Student: The target is a bacterial cyclophilin TM1367-like domain-containing protein: MVRRITITAGKARFEARANRWGGEIYFAIPVEAGVETGACEVVQAGEIGYWPPGSAFCIFFGRTPASEGEEIRAASAVNIVGRIEGGLDELWNVPNGAKISLRELSESLG

The starting binder is a nanobody: QVQLVESGGGLVQAGGSLRLSCAASGRTSSIASMGWFRQAPGKERDIVAAIFDYDGFTYYADSVKGRFTISRDNAKNTVYLQMNSLKPEDTAVYYCNAEDEDYTSEEDLFSWGQGTQVTVSS

In silico complex, binder last:
């Protein structure tokens, strides 16, 4: 299982460049894991997944090329590892190639 | 904005090969990823293969892994799907897809080609 990762502003723990795939932002992380029990192809808005084929951290916020209708669908099953807190609309403004920083929140989140 | 034209489909016997091409034109500087999807009669459209943008990582559905190869010529804005060892189960309309980074609405997020029929006879 990928360890829980919370994206927050603050001290950087890991940096990458974002890739856009419709209503998904993703980037490779230095974690290898297989498909876990309970992995999903269809996810909910705001969910964060780990996608084993690309070792990718994925943020889902809208339809992707794989979607049918209004569903949010990954290219293949992802391990759900978290959820975005806050609004999702600004994610549509994140450009391909944007710099992404992952930081551990050192306060009350635990 | 981006227009996609597929070619290379047709009728082929099981065990045969086809090579699909998808040429992009128009505002191609905003293309992020390209891929192939297919839709068999009465089924939903499923991903077949994709080249994801930043690292050129290639993905294949399990049903085609080892038999199909996706490749991209960035200078020509063209993606290819080499399809070997074809099976009747591969019969479908194959659609090229590209994501446009400069879309203006969620409904226009993706560009799709018209589709090219691949029919594999037993």
């Amino acid at each position: 299982m990928v360890r829980r990762i919370t994206i927050t502003a603050g001290k950087a723990r890991f940096e990458a460049r974002a890739n856009r795939w419709g209503g998904e932002i993703y980037f490779a992380i230095p974690v290898e894991a297989g498909v876990e029990t309970g992995a999903c192809e269809v996810v909910q808005a705001g969910e964060i997944g780990y996608w084993p084929p690309g070792s990718a951290f994925c943020i889902f916020f809208g339809r992707t090329p794989a979607s049918e209708g209004e569903e949010i669908r990954a290219a293949s099953a992802v391990n759900i590892v978290g959820r975005i807190e806050g609004g999702l609309d600004e994610l549509w403004n994140v450009p391909n190639g944007a710099k992404i920083s992952l930081r551990e929140l050192s306060e009350s989140l635990g | 904005q981006v227009q996609l034209v597929e070619s290379g489909g047709g009728l082929v016997q099981a065990g045969g090969s086809l090579r699909l091409s998808c040429a992009a034109s128009g505002r191609t500087s905003s293309i992020a990823s390209m891929g192939w999807f297919r839709q068999a009669p009465g089924k939903e459209r499923d991903i077949v293969a994709a080249i994801f943008d930043y690292d050129g990582f290639t993905y294949y559905a399990d049903s085609v892994k080892g038999r199909f190869t996706i490749s991209r010529d960035n200078a020509k804005n063209t993606v290819y799907l080499q399809m070997n060892s074809l099976k009747p189960e591969d019969t479908a309309v194959y659609y090229c897809n590209a994501e446009d980074e400069d879309y203006t609405s969620e409904e226009d997020l993706f560009s799709w080609g018209q589709g090219t029929q691949v029919t594999v006879s037993s």

How does it sit?

Tutor: Numbering runs sequentially along each chain, without an antibody scheme. In the binder's CDR2 loop, Phe52, Phe57 and Tyr59 cover an aromatic patch of target Trp21, Tyr26 and Trp51. CDR3 lies against target Gly22, Trp92 and Arg63 through Pro65, and framework residues also meet Pro65. All structures and outcomes here are computed predictions, with no experimental test behind them.

Student: What does Asp102→Gly in CDR3 do?

Tutor: Predicted affinity is essentially unchanged. Neither residue has a steady contact with the target, and the starting design remains our baseline, the best design so far.

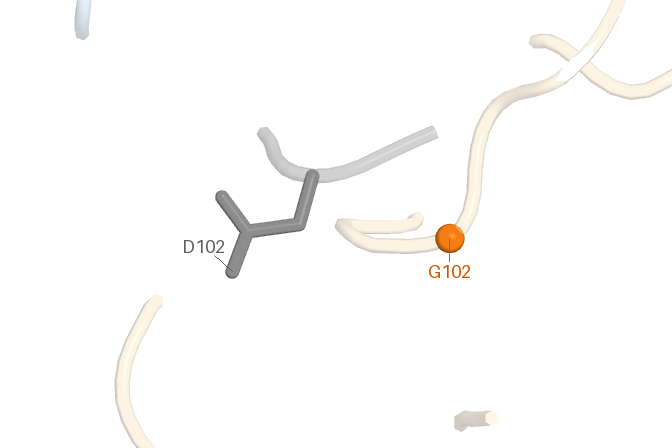
Asp102→Gly, with the old residue gray and the new orange; target residues, otherwise blue, are too distant to appear. These views use one predicted model apiece and draw its polar contacts as dashes; a bond that most other predictions lack is treated as absent in the text.

Student: And Ser33→Ala in CDR1 with Glu99→Asp in CDR3?

Tutor: Predicted affinity increases, making this variant the baseline. Ala33 grazes target Trp21, as serine did, and also Arg20. The shorter Asp99 preserves the packing on target Trp21 and the hydrogen bond to Gly22's backbone. Binder Tyr59 gains target Ala75, while Phe52 loses Trp51. Neither replacement can be credited alone.

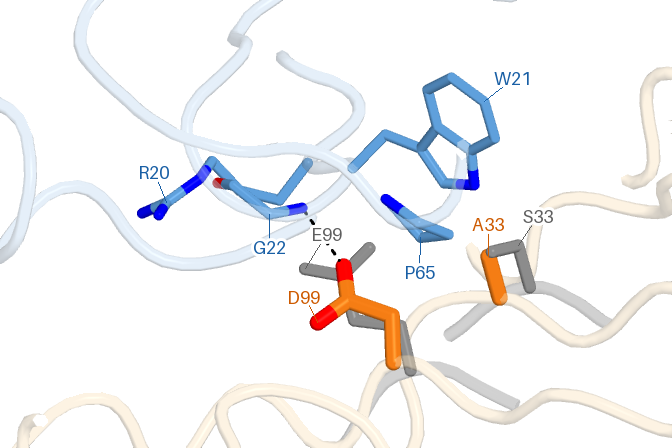
Ser33→Ala and Glu99→Asp with target Arg20, Trp21, Gly22 and Pro65.

Student: What about Phe52→Ile in CDR2?

Tutor: Predicted affinity decreases sharply. Phenylalanine rests against target Trp21 and Tyr26, whereas isoleucine keeps only Tyr26. A compact, branched side chain probably cannot span both rings as well.

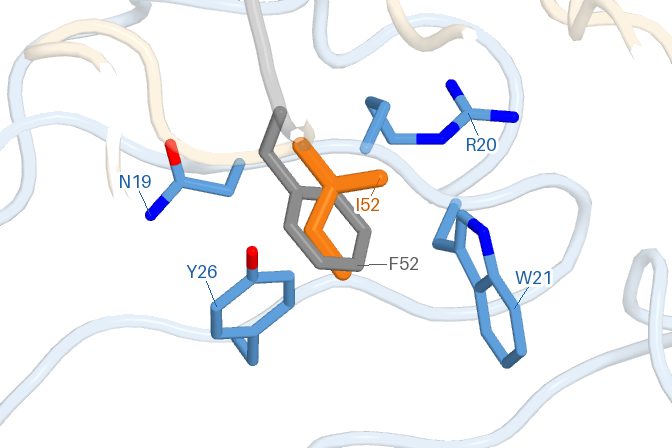
Phe52→Ile beside target Asn19, Arg20, Trp21 and Tyr26.

Student: How does Tyr59→Gln, in the same loop, fare?

Tutor: It brings a large decrease in predicted affinity. Tyrosine lies on target Trp51, Pro53 and Ala75, a largely nonpolar surface that plausibly suits a ring better than a flexible amide. The variant cannot be placed reliably, so its contacts are unknown.

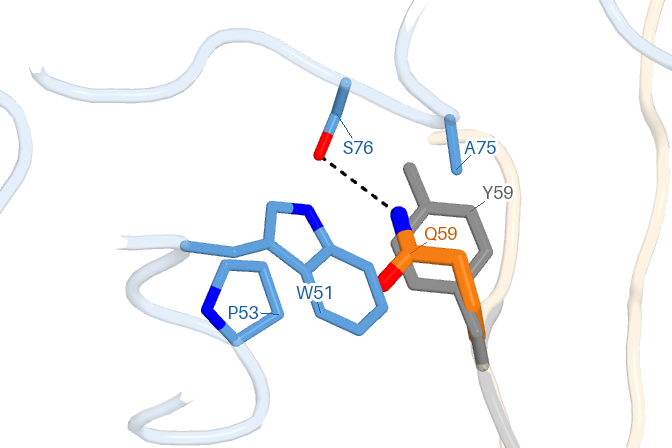
Tyr59→Gln with target Trp51, Pro53, Ala75 and Ser76.

Student: And Phe110→Leu in CDR3?

Tutor: Predicted affinity decreases steeply. The ring spans target Gly22, Arg63, Thr64 and Pro65, but leucine reaches only Pro65. Hydrophobicity without that breadth seems insufficient.

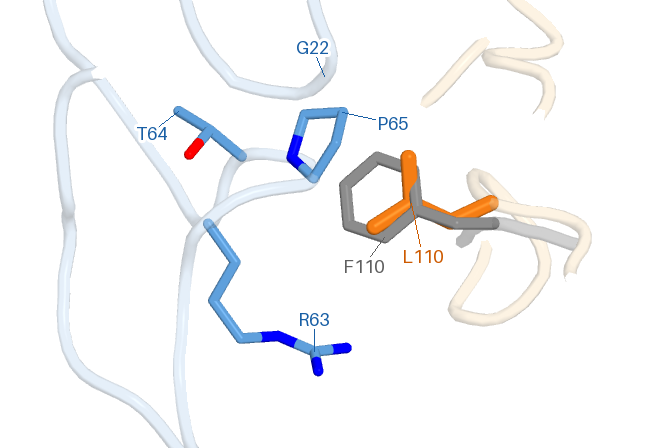
Phe110→Leu beside target Gly22, Arg63, Thr64 and Pro65.

Student: What happens with Phe52→Trp plus Asn97→Asp in CDR3?

Tutor: The pair greatly decreases predicted affinity. In the baseline, Phe52 meets target Trp21 and Tyr26, and Asn97 meets target Pro65; the variant has no dependable pose. Tryptophan might crowd its site, or aspartate might bury a charge, but these possibilities cannot be separated.

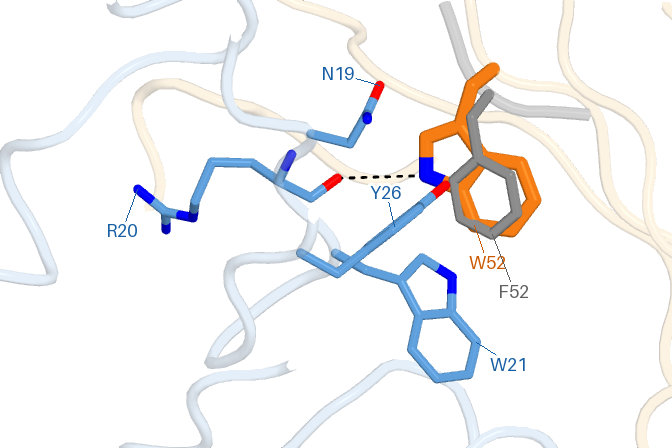
Phe52→Trp with target Asn19, Arg20, Trp21 and Tyr26.

Student: What about Tyr59→Leu with Tyr103→Glu in CDR3?

Tutor: Predicted affinity decreases markedly. Leu59 retains target Trp51 and Ala75 but loses Pro53. The baseline's Tyr103 lies against target Arg20, Gly22 and Trp92 and hydrogen-bonds to Gly22's backbone, while glutamate holds none of these. Losing either ring could be responsible.

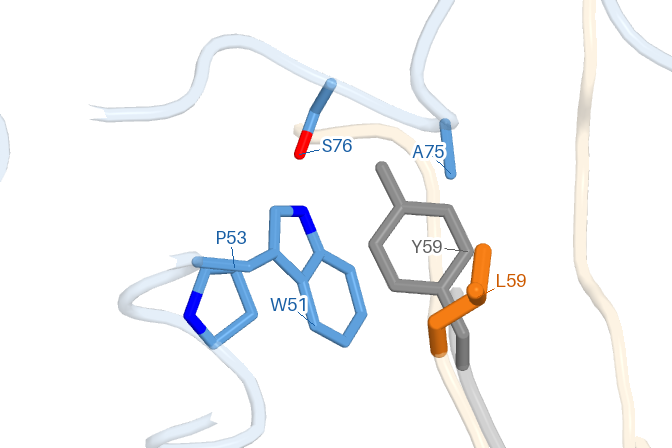
Tyr59→Leu near target Trp51, Pro53, Ala75 and Ser76.

Student: And Phe52→Leu with Tyr103→Asp?

Tutor: Here predicted affinity decreases. Leu52 keeps target Trp21 and Tyr26, adding Trp51 and a backbone hydrogen bond to Tyr26. Asp103 gives up the tyrosine's contacts, and binder Tyr54 shifts away from target Arg17. This suggests a cost at position 103, though no variant isolates it.

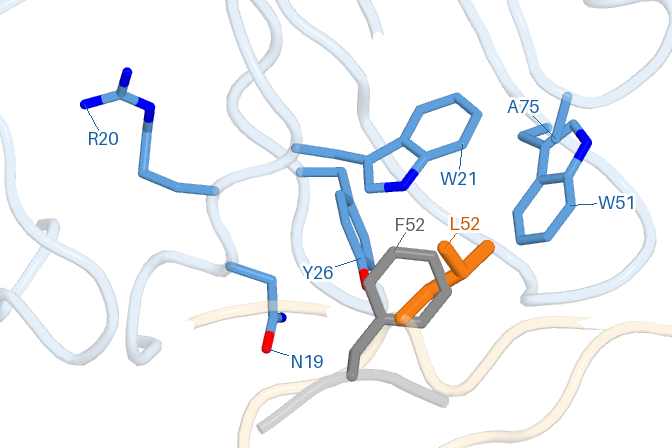
Phe52→Leu among target residues including Trp21, Tyr26 and Trp51.

Student: What does Glu101→Gly in CDR3 do?

Tutor: It increases predicted affinity and joins the baseline. Glutamate touched target Asn96 and hydrogen-bonded to its backbone. Glycine has no lasting contact, but binder Ala32 now settles against target Arg20. Perhaps the loops fit better, or the hydrogen bond never repaid the cost of stripping water from a charged group.

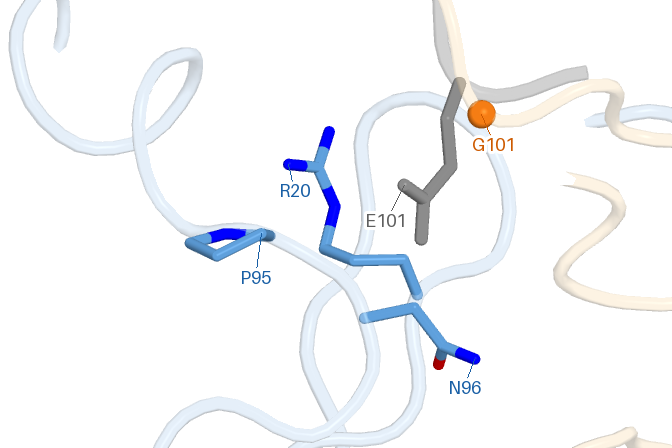
Glu101→Gly near target Arg20, Pro95 and Asn96.

Student: And Asp102→Gly on this baseline?

Tutor: Now predicted affinity decreases sharply. Neither residue steadily touches the target, so direct contacts don't explain it, although binder Glu106 loses a backbone hydrogen bond to target Arg63. Consecutive glycines at 101 and 102 may loosen the loop too much, which would explain why the same replacement was harmless beside Glu101.

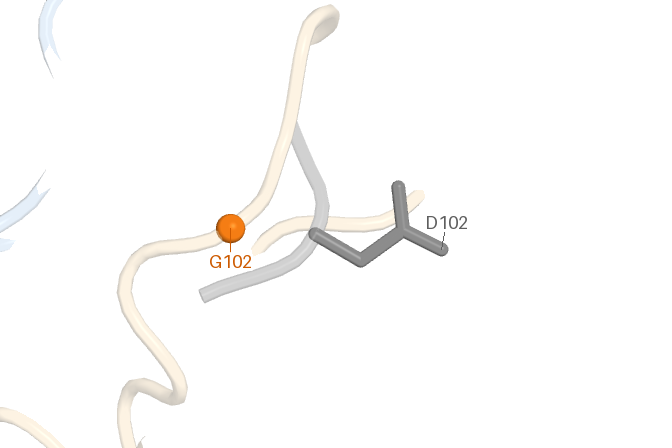
Asp102→Gly, with no target residue near enough to draw.

Student: How about Tyr54→Asp in CDR2?

Tutor: There is a large decrease in predicted affinity. Tyrosine leans on target Arg17 and Gly97, while aspartate merely brushes Asn96 and forms no salt bridge with the arginine. Lost packing is the likely cost.

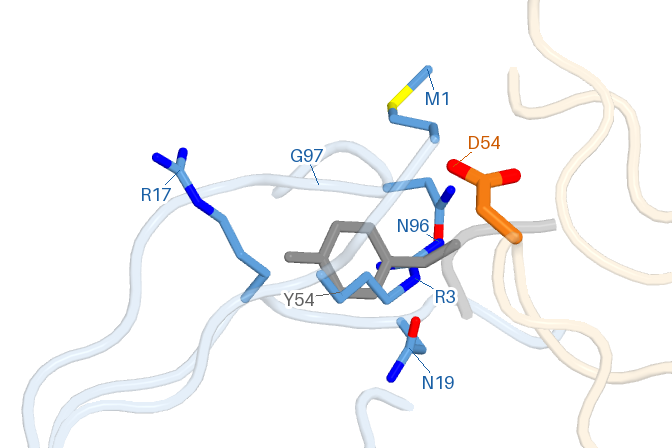
Tyr54→Asp with target residues including Arg17, Asn19, Asn96 and Gly97.

Student: And Tyr54→Leu?

Tutor: Predicted affinity increases, and Leu54 is carried forward. It keeps target Arg17 and Gly97 and adds Asn19 and Asn96. Even polar residues offer surfaces to pack against, and leucine's shape apparently fits these better than the ring does.

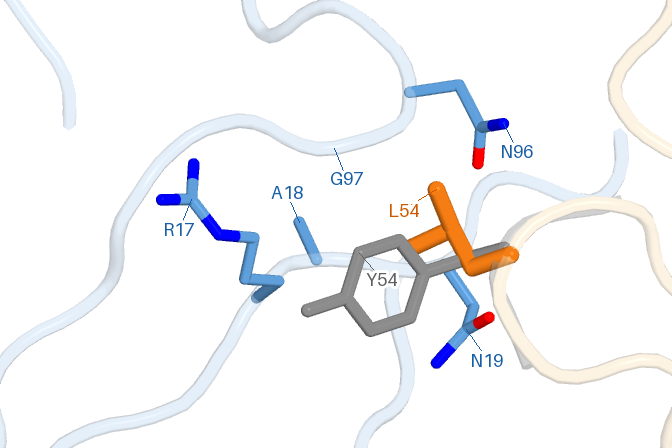
Tyr54→Leu beside target Arg17, Ala18, Asn19, Asn96 and Gly97.

Student: What comes of Asp99→Trp?

Tutor: Predicted affinity decreases greatly. Aspartate's hydrogen bond to the target backbone at Gly22 gives way to one at Arg20, and tryptophan presses against Arg20, Trp21 and Gly22. However, binder Ala32 and Tyr103 lose target Arg20, and binder Asn97 loses Pro65. The bulky ring seems to displace its neighbours.

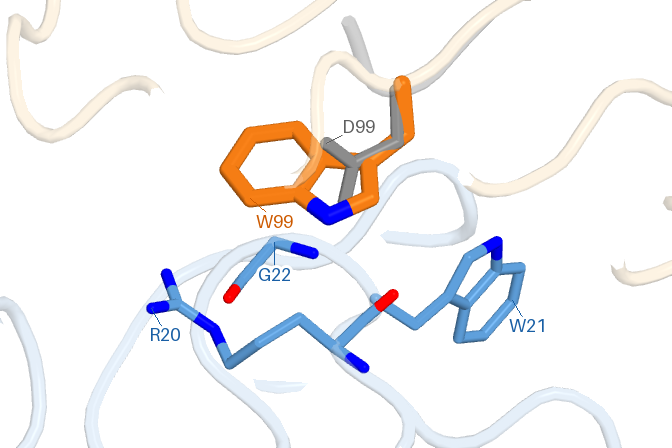
Asp99→Trp with target Arg20, Trp21 and Gly22.

Student: And Phe110→Val?

Tutor: This decreases predicted affinity. Like leucine, valine keeps only target Pro65 of the ring's partners. Binder Asn97 trades packing on that proline for a hydrogen bond to its backbone, which apparently does not compensate.

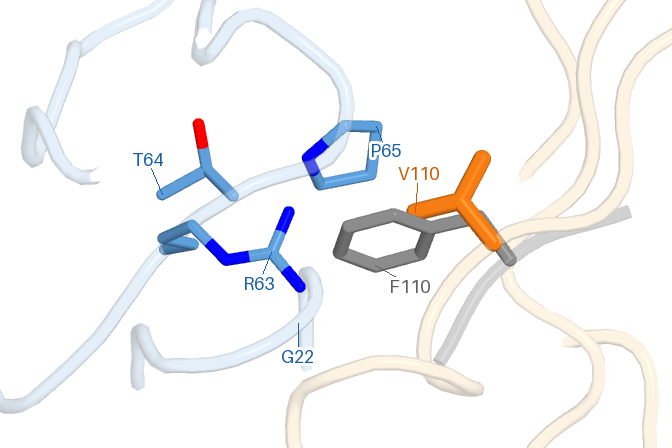
Phe110→Val beside target Gly22, Arg63, Thr64 and Pro65.

Student: What about Asp53→His in CDR2?

Tutor: Predicted affinity holds about level, so the baseline keeps Asp53. Aspartate only skims target Asn96 and histidine has no steady partner, so little seems to be at stake.

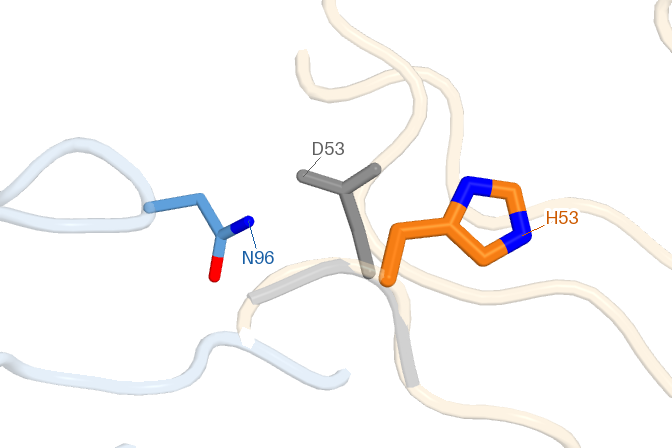
Asp53→His near target Asn96.

Student: And Ala32→Ser in CDR1 with Asn97→Met?

Tutor: Predicted affinity hardly moves, and neither is kept. Ser32 retains target Arg20 and Asn96 and adds a hydrogen bond to Arg20's backbone; Met97 reaches target Trp21 as well as Pro65. Other binder residues gain Trp21 too, but framework contacts with target Ala66 and Ala75 disappear. Gains and losses may cancel.

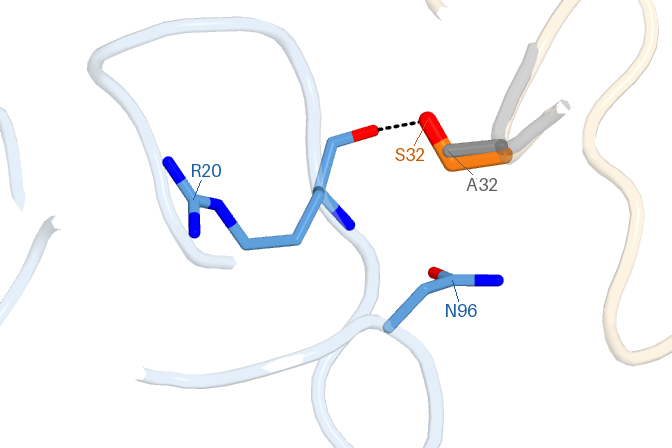
Ala32→Ser with target Arg20 and Asn96.

Student: How does Ala32→Pro fare?

Tutor: It leaves predicted affinity about the same, and Ala32 stays. Proline keeps target Asn96 but loses Arg20, while binder Asp99 gains target Trp21 and Ile47 loses Ala75, seemingly an even exchange.

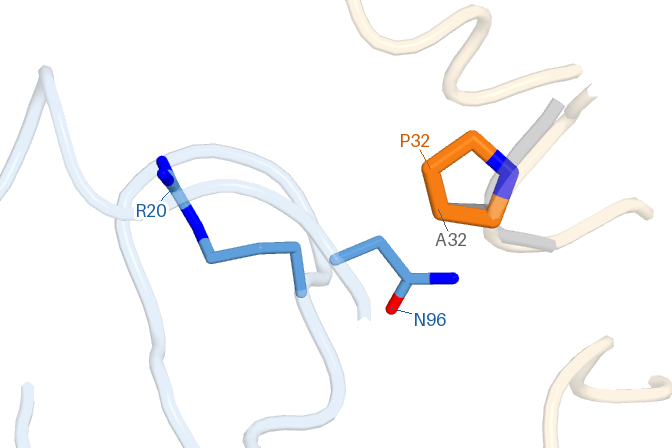
Ala32→Pro with target Arg20 and Asn96.

Student: And Leu54→Gln?

Tutor: Predicted affinity shows no clear change, so Leu54 remains. Glutamine still lies against target Arg17, and its hydrogen bond to Asn19 may offset the packing lost on Asn19, Asn96 and Gly97.

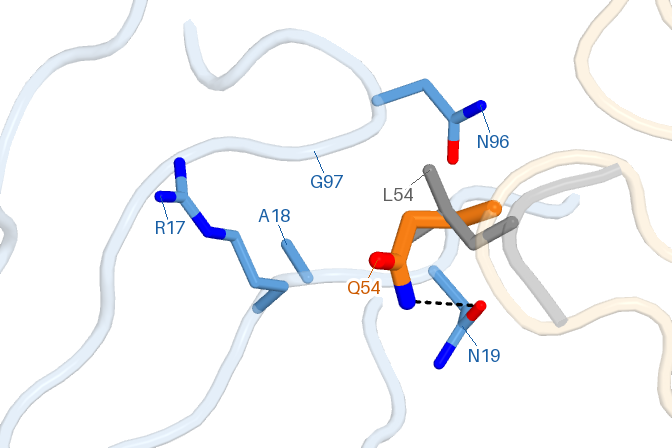
Leu54→Gln beside target Arg17, Ala18, Asn19, Asn96 and Gly97.

Student: Which design is best overall?

Tutor: The one carrying Ser33→Ala, Tyr54→Leu, Glu99→Asp and Glu101→Gly: QVQLVESGGGLVQAGGSLRLSCAASGRTSSIAAMGWFRQAPGKERDIVAAIFDLDGFTYYADSVKGRFTISRDNAKNTVYLQMNSLKPEDTAVYYCNADDGDYTSEEDLFSWGQGTQVTVSS

Its predicted affinity is far above that of the starting design, and its interface is modelled with confidence.

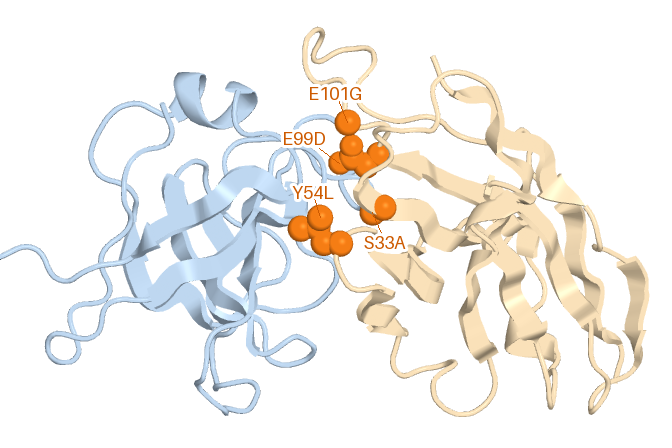
The final complex, with the target pale blue, the binder pale orange and the replaced side chains as orange spheres.

Student: So what does this target want from a binder?

Tutor: The predictions favor broad aromatic side chains at the core: Phe52 on target Trp21 and Tyr26, Tyr59 on target Trp51 and Pro53, and Phe110 across target Gly22 and Arg63 through Pro65. Tyr103, against target Arg20 and Trp92, probably belongs with them, though its evidence comes only from paired replacements, which also leave leucine at 52 unresolved.

Around that core, they favor leucine or glutamine at binder position 54, facing target Arg17 and Asn19, and glycine at 101. Asp99, bonded to the target's Gly22 backbone, is favored together with Ala33. Binder positions 32 and 53 tolerate the replacements tried.

The predictions argue against giving up the core rings' coverage, putting aspartate at 54 or tryptophan at 99, and placing glycines at both 101 and 102.